A helical glutamate, ringed by side chains from a nanobody's CDR2 loop, marks the modelled binding site on the target, a bacterial RelE/StbE family addiction module toxin. Beside it lies a largely hydrophobic patch that meets CDR3.

Target sequence: MIWAVEFLPEAEDDFSRLDGSRQRLIAKAIEKARKNPLPSTEGGYGKPLGNHSVSALAELLKIKLKQQGLRIVYRLQRTDTRMLIIVIGVRTDGEVYKETQRRIDRHK

Starting nanobody sequence: QVQLQESGGGLVQAGGSLRLSCTTSGRTSDLNVVSWFRQAPGEEREFVGAILWSGRHTDYADSVKGRFTISRDNAKNTFYLQMNSLKTEDTAVYYCAAGALLISRRSEEYDYWGQGTQVTVSS

The predicted pose of the binder on its target:
């Protein structure tokens, strides 16, 4: 089963600011992850995004491209079998978490 | 499965304008990018431009930038290539393509292709 992929407008902007080689790596990483975007604890590619309050940031997951220092943060939307891409870029875990929360709050 | 069909090609004088359409059908909810490519006789397919399904970002080949514009209709089933200030070197078969996750100038990133529509620009 291949999950649908949707991007927040800010994530589209994040992608557009990357150079071409990083864009290709991000696209390949998302294509691989959409085949099984569940949390790694359920056998998928997603790592939980930090140690957050479960109710506030449930189903927030990340993919790390270690060699490039890139992170992709998405929300898993199980009912729709969809990955919602929230943040793409070079950020620390703290920065990524704060930006993810900001963007989610903006789109409520 | 997604199906694409181009229309609107034809003969036009240099300096003229033409609008191509790409109608999408099938499982279009999986589409993120629509792109236009072209191929002149004896040449490889050449990137023309692309638009995100959201409409937020476009990309254009340098040879057409400022003259060609990609847009979509409100129903998101049809994409347009508006070609202005046409030149004889714009003569080609034009294809729409889809299936890429994000905008790419590389034809191999697109899984779905239309049959093509001929555009001929006379001097």
């Amino acid at each position: 089963m291949i999950w649908a992929v949707e991007f927040l407008p800010e994530a589209e902007d994040d992608f557009s600011r990357l150079d071409g080689s990083r864009q290709r790596l991000i696209a390949k990483a998302i294509e691989k992850a959409r085949k099984n975007p569940l949390p790694s604890t359920e056998g998928g590619y997603g790592k939980p995004l930090g140690n957050h309050s479960v109710s506030a940031l449930a189903e927030l997951l990340k993919i790390k491209l270690k060699q490039q220092g890139l992170r992709i943060v998405y929300r898993l939307q199980r009912t729709d079998t969809r990955m919602l891409i929230i943040v793409i870029g070079v950020r620390t875990d703290g920065e990524v978490y704060k930006e993810t929360q900001r963007r989610i709050d903006r789109h409520k | 499965q997604v199906q694409l069909q181009e229309s609107g090609g034809g003969l036009v004088q240099a300096g003229g304008s033409l609008r191509l359409s790409c109608t999408t059908s099938g499982r279009t909810s999986d589409l993120n990018v629509v792109s236009w490519f072209r191929q002149a006789p004896g040449e490889e397919r050449e990137f023309v431009g692309a638009i995100l399904w959201s409409g937020r970002h476009t990309d254009y080949a340098d040879s057409v930038k400022g003259r060609f514009t990609i847009s979509r209709d409100n129903a998101k089933n049809t994409f347009y290539l508006q070609m202005n200030s046409l030149k004889t070197e714009d003569t080609a078969v034009y294809y729409c393509a889809a299936g890429a996750l994000l905008i790419s100038r590389r034809s191999e990133e697109y899984d779905y292709w239309g049959q093509g529509t001929q555009v001929t620009v006379s001097s």

Residues are numbered sequentially along each chain, not by an antibody scheme. All structures, and all judgments that binding rises, falls or stays level, are computed rather than measured. Each mutant is made from the best design so far, called the parent, which stays in place unless a mutant improves on it.

## Mutant 1: H57I

The binder's His57, in CDR2, lies against target Glu12, Asp13 and Ser16 and hydrogen-bonds to Asp13. The takeaway for H57I is that predicted binding deteriorates. No reliable pose emerges, but isoleucine's side chain cannot form that hydrogen bond, a likely cause.

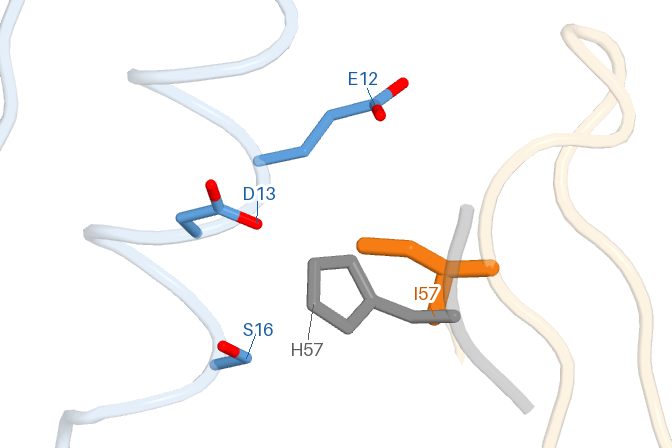
H57I is shown with the old side chain in gray, the new one in orange, and target Glu12, Asp13 and Ser16 in blue. These views use one predicted model apiece and draw its polar contacts as dashes; the text follows the consensus of the predictions, so the two can differ.

## Mutant 2: R56I

The binder's Arg56, in CDR2, rests on target Pro9 and Glu12 and forms salt bridges with Glu12 and Asp13. After R56I, the binder is predicted to hold the target far more loosely than the parent does. Its placement is uncertain, but the acidic helix presumably loses a charge partner.

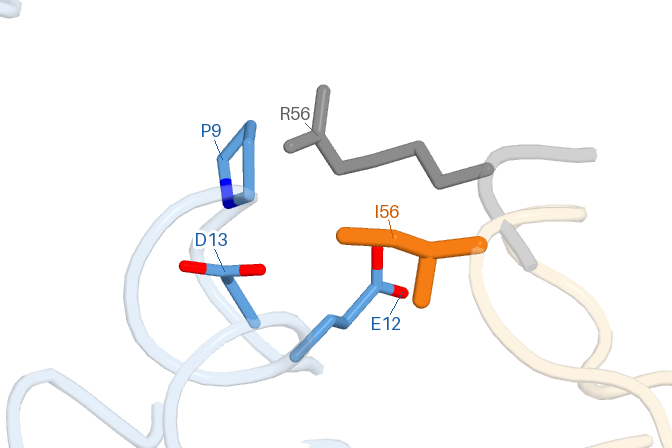
R56I is shown with target Pro9, Glu12 and Asp13.

## Mutant 3: S54D+R56K

In CDR2, Ser54 hydrogen-bonds to target Glu12, while Arg56 pairs with Glu12 and Asp13. As a variant of the parent, S54D+R56K is a much weaker predicted binder. The new contacts are unresolved. Aspartate may repel Glu12, and lysine may miss arginine's geometry despite keeping its charge.

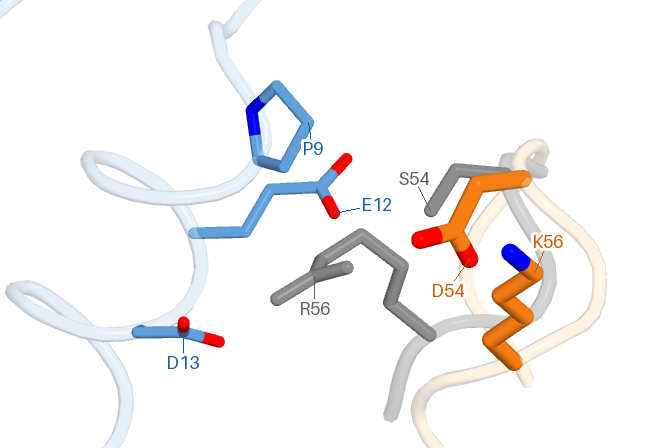
S54D+R56K is laid onto the parent's pose beside target Pro9, Glu12 and Asp13.

## Mutant 4: A100S+L102E

In CDR3, Ala100 has no consistent target contact, while Leu102 sits against target Phe7 and Phe15. When A100S+L102E is introduced into the parent, computed binding is greatly weakened. No dependable pose results. Burying a carboxylate against aromatic rings is probably costly, although the serine may contribute.

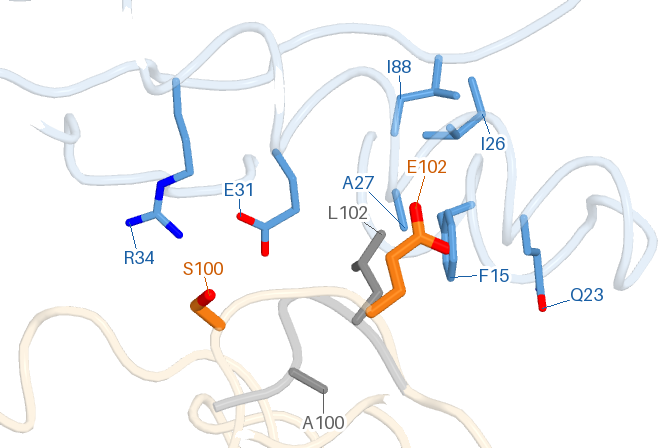
A100S+L102E is overlaid on the parent's pose near target Phe15, Ala27, Glu31 and Arg34.

## Mutant 5: L102F

This edit enlarges the binder's Leu102, the neighbour of target Phe7 and Phe15. For L102F, the prediction is that binding deteriorates. The model cannot place the mutant reliably. A rigid ring may fit poorly here, which would mean hydrophobicity alone is not enough.

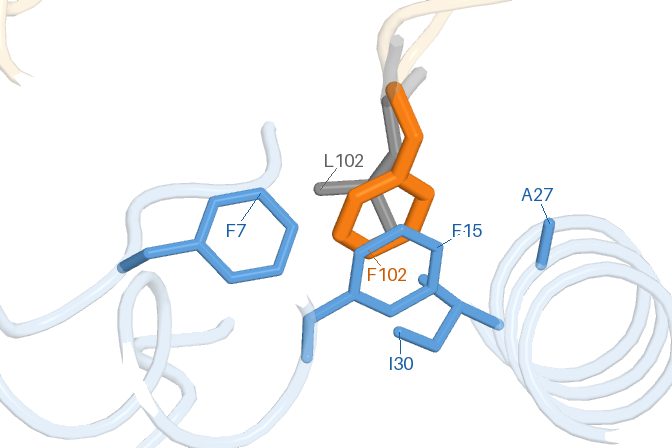
L102F is shown with target Phe7, Phe15, Ala27 and Ile30.

## Mutant 6: R56S+L102F

The binder's Arg56 pairs with target Glu12 and Asp13, and its Leu102 meets target Phe7 and Phe15. After R56S+L102F, the modelled hold on the target is far looser than the parent's. The pose is unresolved, but the drop exceeds that of L102F alone, suggesting an added cost from losing the salt bridges.

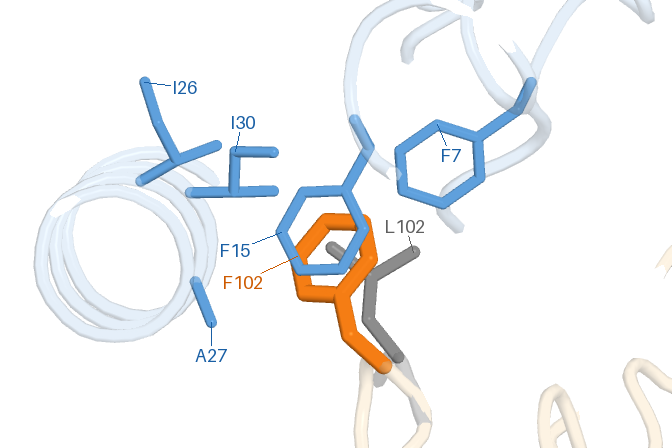
The L102F edit is laid onto the parent's pose near target Phe7, Phe15 and Ile30.

## Mutant 7: N32S

The binder's Asn32, in CDR1, only grazes target Val5 and Phe7. The N32S variant is predicted to be a much weaker binder than the parent. No trustworthy pose emerges, and the faint original contacts do not explain so large a loss.

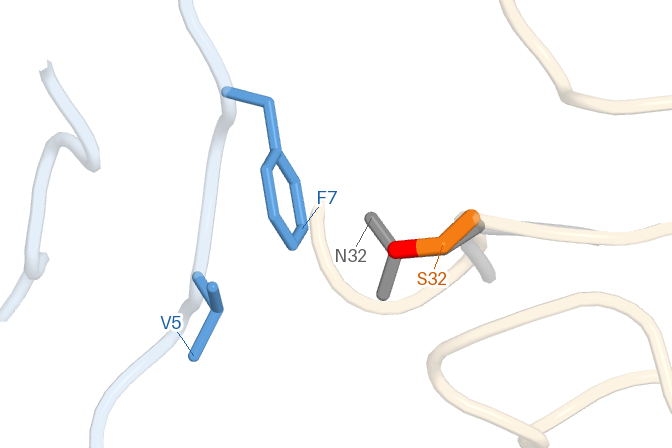
N32S is shown with target Val5 and Phe7.

## Mutant 8: R56L+R106Y

The binder's Arg56 bridges to target Glu12 and Asp13, whereas Arg106 in CDR3 sits near the like charge of target Arg24. With R56L+R106Y in the parent, predicted binding is sharply weakened. New contacts cannot be assigned. The lost salt bridges plausibly outweigh any relief of repulsion, though the tyrosine's own effect is unknown.

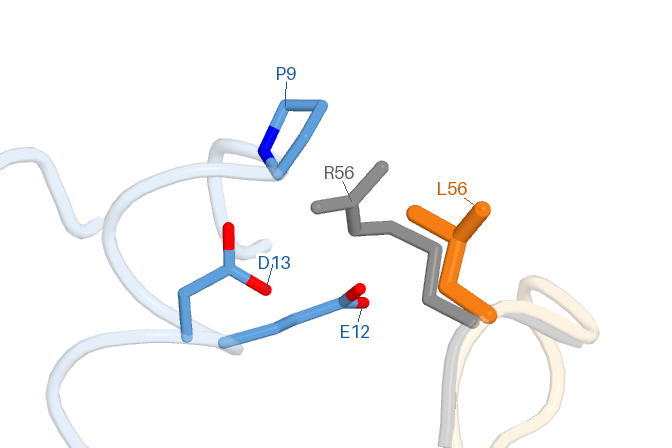
The R56L edit is overlaid on the parent's pose beside target Pro9, Glu12 and Asp13.

## Mutant 9: N32V

Valine replaces the binder's Asn32, which lightly brushes target Val5 and Phe7. The takeaway for N32V is that computed binding deteriorates severely. The pose is again uncertain. Since neither a small polar residue nor a branched hydrophobic one substitutes, asparagine's amide or shape may matter.

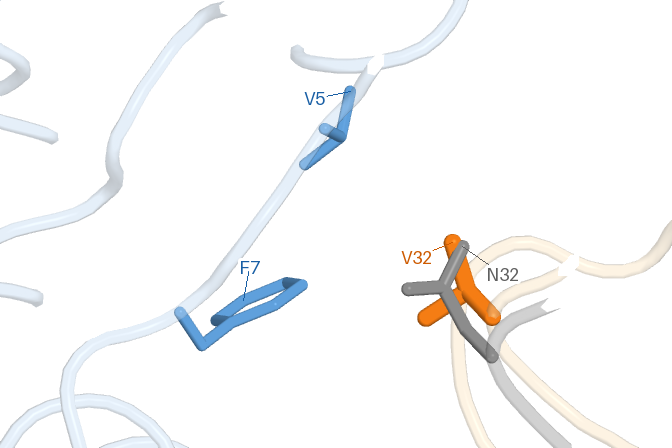
N32V is shown with target Val5 and Phe7.

## Mutant 10: L101I+L102Q

In CDR3, Leu101 contacts target Val5, Phe7, Ile30 and Glu31, and Leu102 contacts target Phe7 and Phe15. After L101I+L102Q, the binder is predicted to hold the target far more tightly than the parent does, and both edits are carried forward.

Ile101 lies against target Val5, Ala27 and Ile30, while Gln102 keeps the contacts with Phe7 and Phe15. Isoleucine's branching may suit the hydrophobic patch, and glutamine may offer the rings a flexible, uncharged partner that tolerates partial exposure. Neither edit can be credited alone.

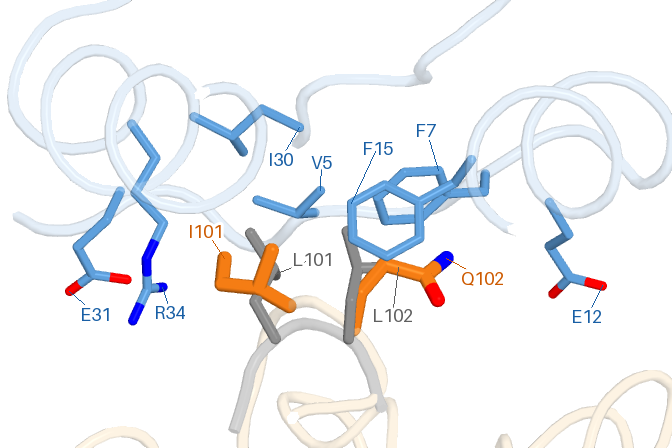
L101I+L102Q is shown with target residues including Val5, Phe7, Phe15 and Ile30.

## Mutant 11: A100P

In the new parent, Ala100 of CDR3 makes only glancing contact with target Val5 and Arg34. As a variant of this parent, A100P is a stronger predicted binder, and the edit is kept. Pro100 rests against Arg34. Its ring may both add contact surface and hold the loop in a suitable shape.

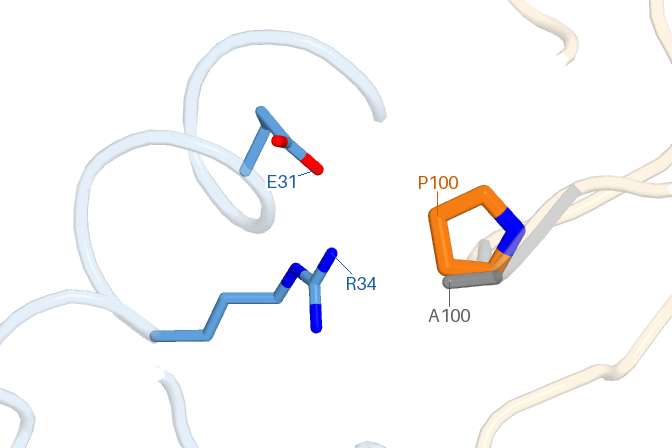
A100P is shown with target Glu31 and Arg34.

## Mutant 12: N32R+S54Q

The parent's Asn32 now hydrogen-bonds to the backbone of target Val5 and touches Phe7, while its Ser54 bonds to target Glu12. When N32R+S54Q is introduced, modelled binding is greatly weakened. No reliable pose results. Both replacements are longer and may overshoot these close polar contacts.

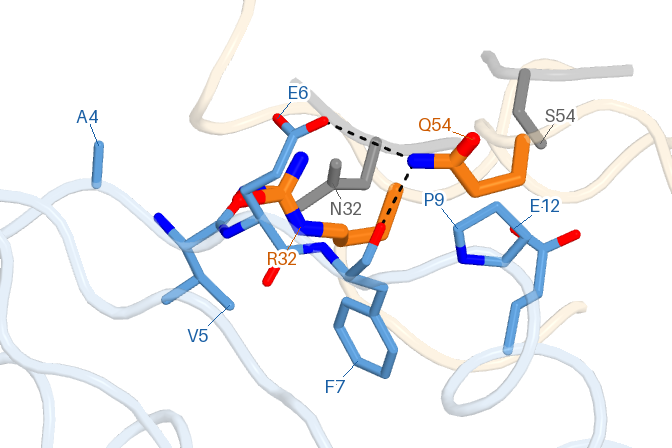
N32R+S54Q is shown with target residues including Val5, Phe7 and Glu12.

## Mutant 13: S54R+P100V

The binder's Ser54 hydrogen-bonds to target Glu12, and its Pro100 leans on target Arg34. For S54R+P100V, predicted binding deteriorates steeply. The new contacts are unknown. Arginine may be too bulky despite its complementary charge, or valine may loosen CDR3; this mutant cannot separate the two.

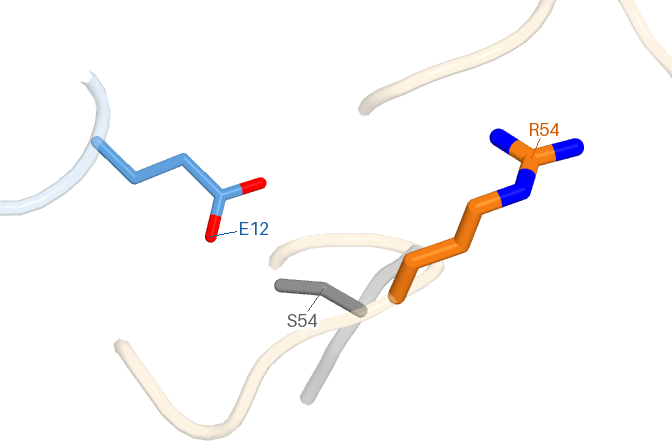
The S54R edit is laid onto the parent's pose beside target Glu12.

## Mutant 14: N32L+Q102M

The binder's Asn32 bonds to the backbone of target Val5, and its Gln102 lies against target Phe7 and Phe15. After N32L+Q102M, the binder is expected to hold on far more loosely than the parent does. Its placement is unresolved. Both edits remove an amide, and losing the backbone hydrogen bond is one plausible cause.

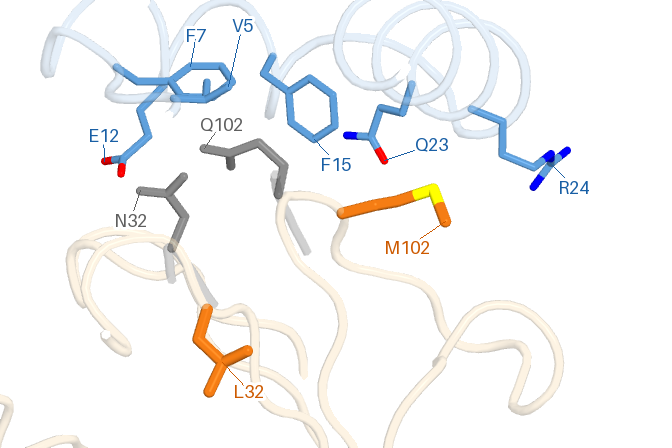
N32L+Q102M is shown with target residues including Val5, Phe7 and Phe15.

## Mutant 15: L52F+R106T

Leu52 in CDR2 touches target Glu12, and Arg106 in CDR3 lies against target Arg24 despite their like charges. Relative to the parent, L52F+R106T is a much weaker predicted binder.

Phe52 still meets Glu12, but Thr106 has no lasting target contact. The binder's Ile101 gains target Glu31, while its Gln102 gains target Ala27 and loses Phe7. This suggests that CDR3 shifts unfavorably, through either edit or both.

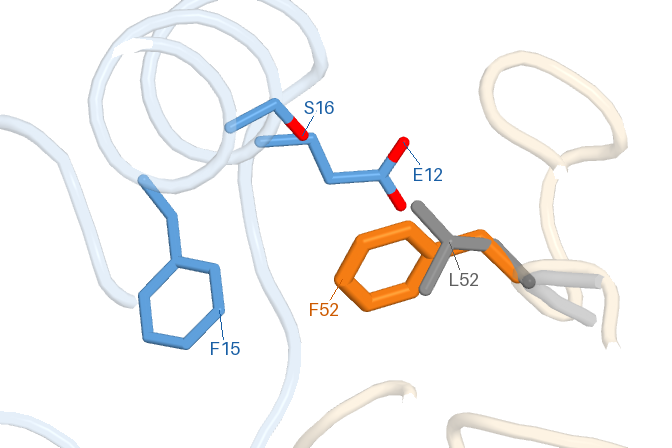
The L52F edit is shown with target Glu12, Phe15 and Ser16.

## Mutant 16: D30Y+R56F

Asp30 in CDR1 touches target Ala4, while the binder's Arg56 rests on target Pro9 and pairs with Glu12 and Asp13. When D30Y+R56F enters the parent, computed binding is greatly weakened. No dependable pose emerges. Loss of the positive charge is a likely cause, as with R56I, though the tyrosine may add to it.

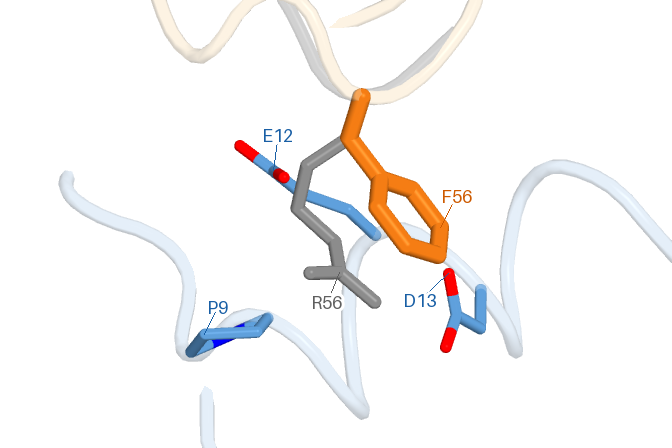
The R56F edit is overlaid on the parent's pose beside target Pro9, Glu12 and Asp13.

## Mutant 17: N32L

This edit alone replaces the binder's Asn32, which bonds to the backbone of target Val5 and touches Phe7. The takeaway for N32L is that predicted binding deteriorates severely. The pose is uncertain, but leucine is close to asparagine in size, pointing to the missing amide. The loss in mutant 14 therefore need not involve Q102M.

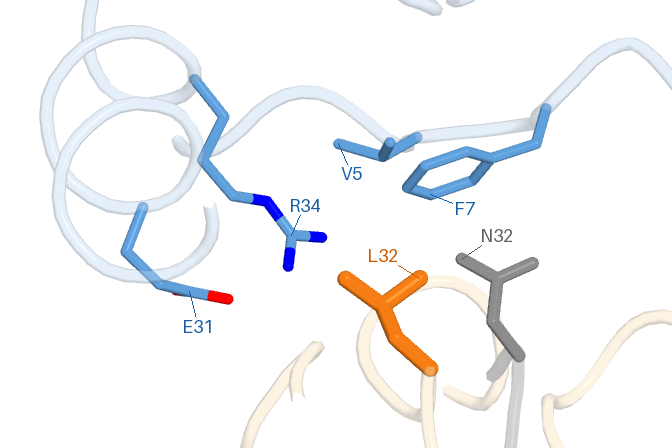
N32L is shown with target Val5, Phe7, Glu31 and Arg34.

## Mutant 18: P100S+I101L

In CDR3, Pro100 meets target Arg34, and Ile101 meets target Val5, Ala27 and Ile30. After P100S+I101L, the modelled hold is far looser than the parent's. New contacts cannot be assigned. A more flexible loop, a poorer hydrophobic fit or both may be responsible, and retaining Gln102 does not prevent the loss.

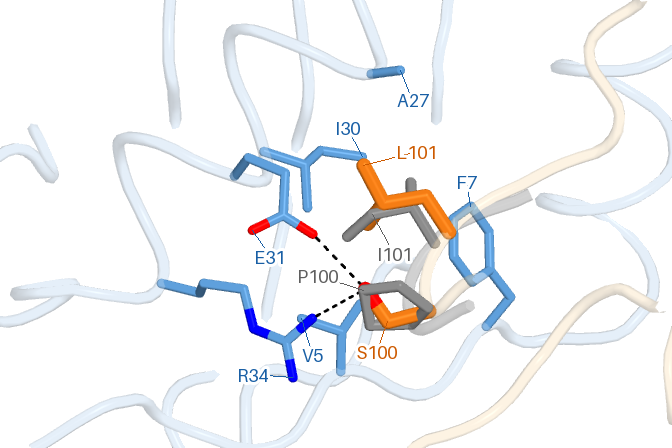
P100S+I101L is shown with target residues including Val5, Ala27, Ile30 and Arg34.

## Final design and target preferences

The best design is mutant 11, which carries A100P+L101I+L102Q. It is predicted to bind far better than the starting nanobody, and its interface is modelled with confidence.

Final sequence: QVQLQESGGGLVQAGGSLRLSCTTSGRTSDLNVVSWFRQAPGEEREFVGAILWSGRHTDYADSVKGRFTISRDNAKNTFYLQMNSLKTEDTAVYYCAAGPIQISRRSEEYDYWGQGTQVTVSS

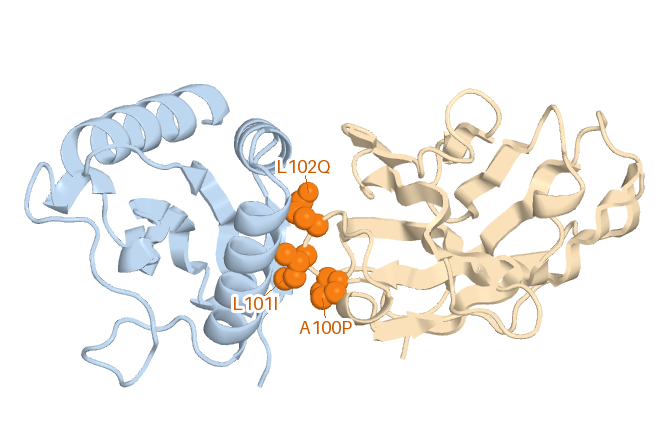
The final complex is shown with the target in pale blue, the binder in pale orange and the side chains of A100P+L101I+L102Q as orange spheres.

Against the target's acidic Glu12 and Asp13, the predictions favor a CDR2 with positively charged Arg56, hydrogen-bonding His57 and probably a small hydroxyl at 54, with Leu52 alongside. At the target strand, they favor the binder's Asn32, whose short amide reaches the Val5 backbone. In CDR3, they favor rigid Pro100 against target Arg34, followed by branched Ile101 on target Val5, Ala27 and Ile30, paired with neutral Gln102 on target Phe7 and Phe15.

The predictions argue against replacing the binder's Asn32 or Arg56, or placing isoleucine at 57 or phenylalanine at 102. Evidence from combined edits, which is less certain, also disfavors charged or long side chains at 54, a negative charge at 102, and enlarging Leu52 while replacing Arg106.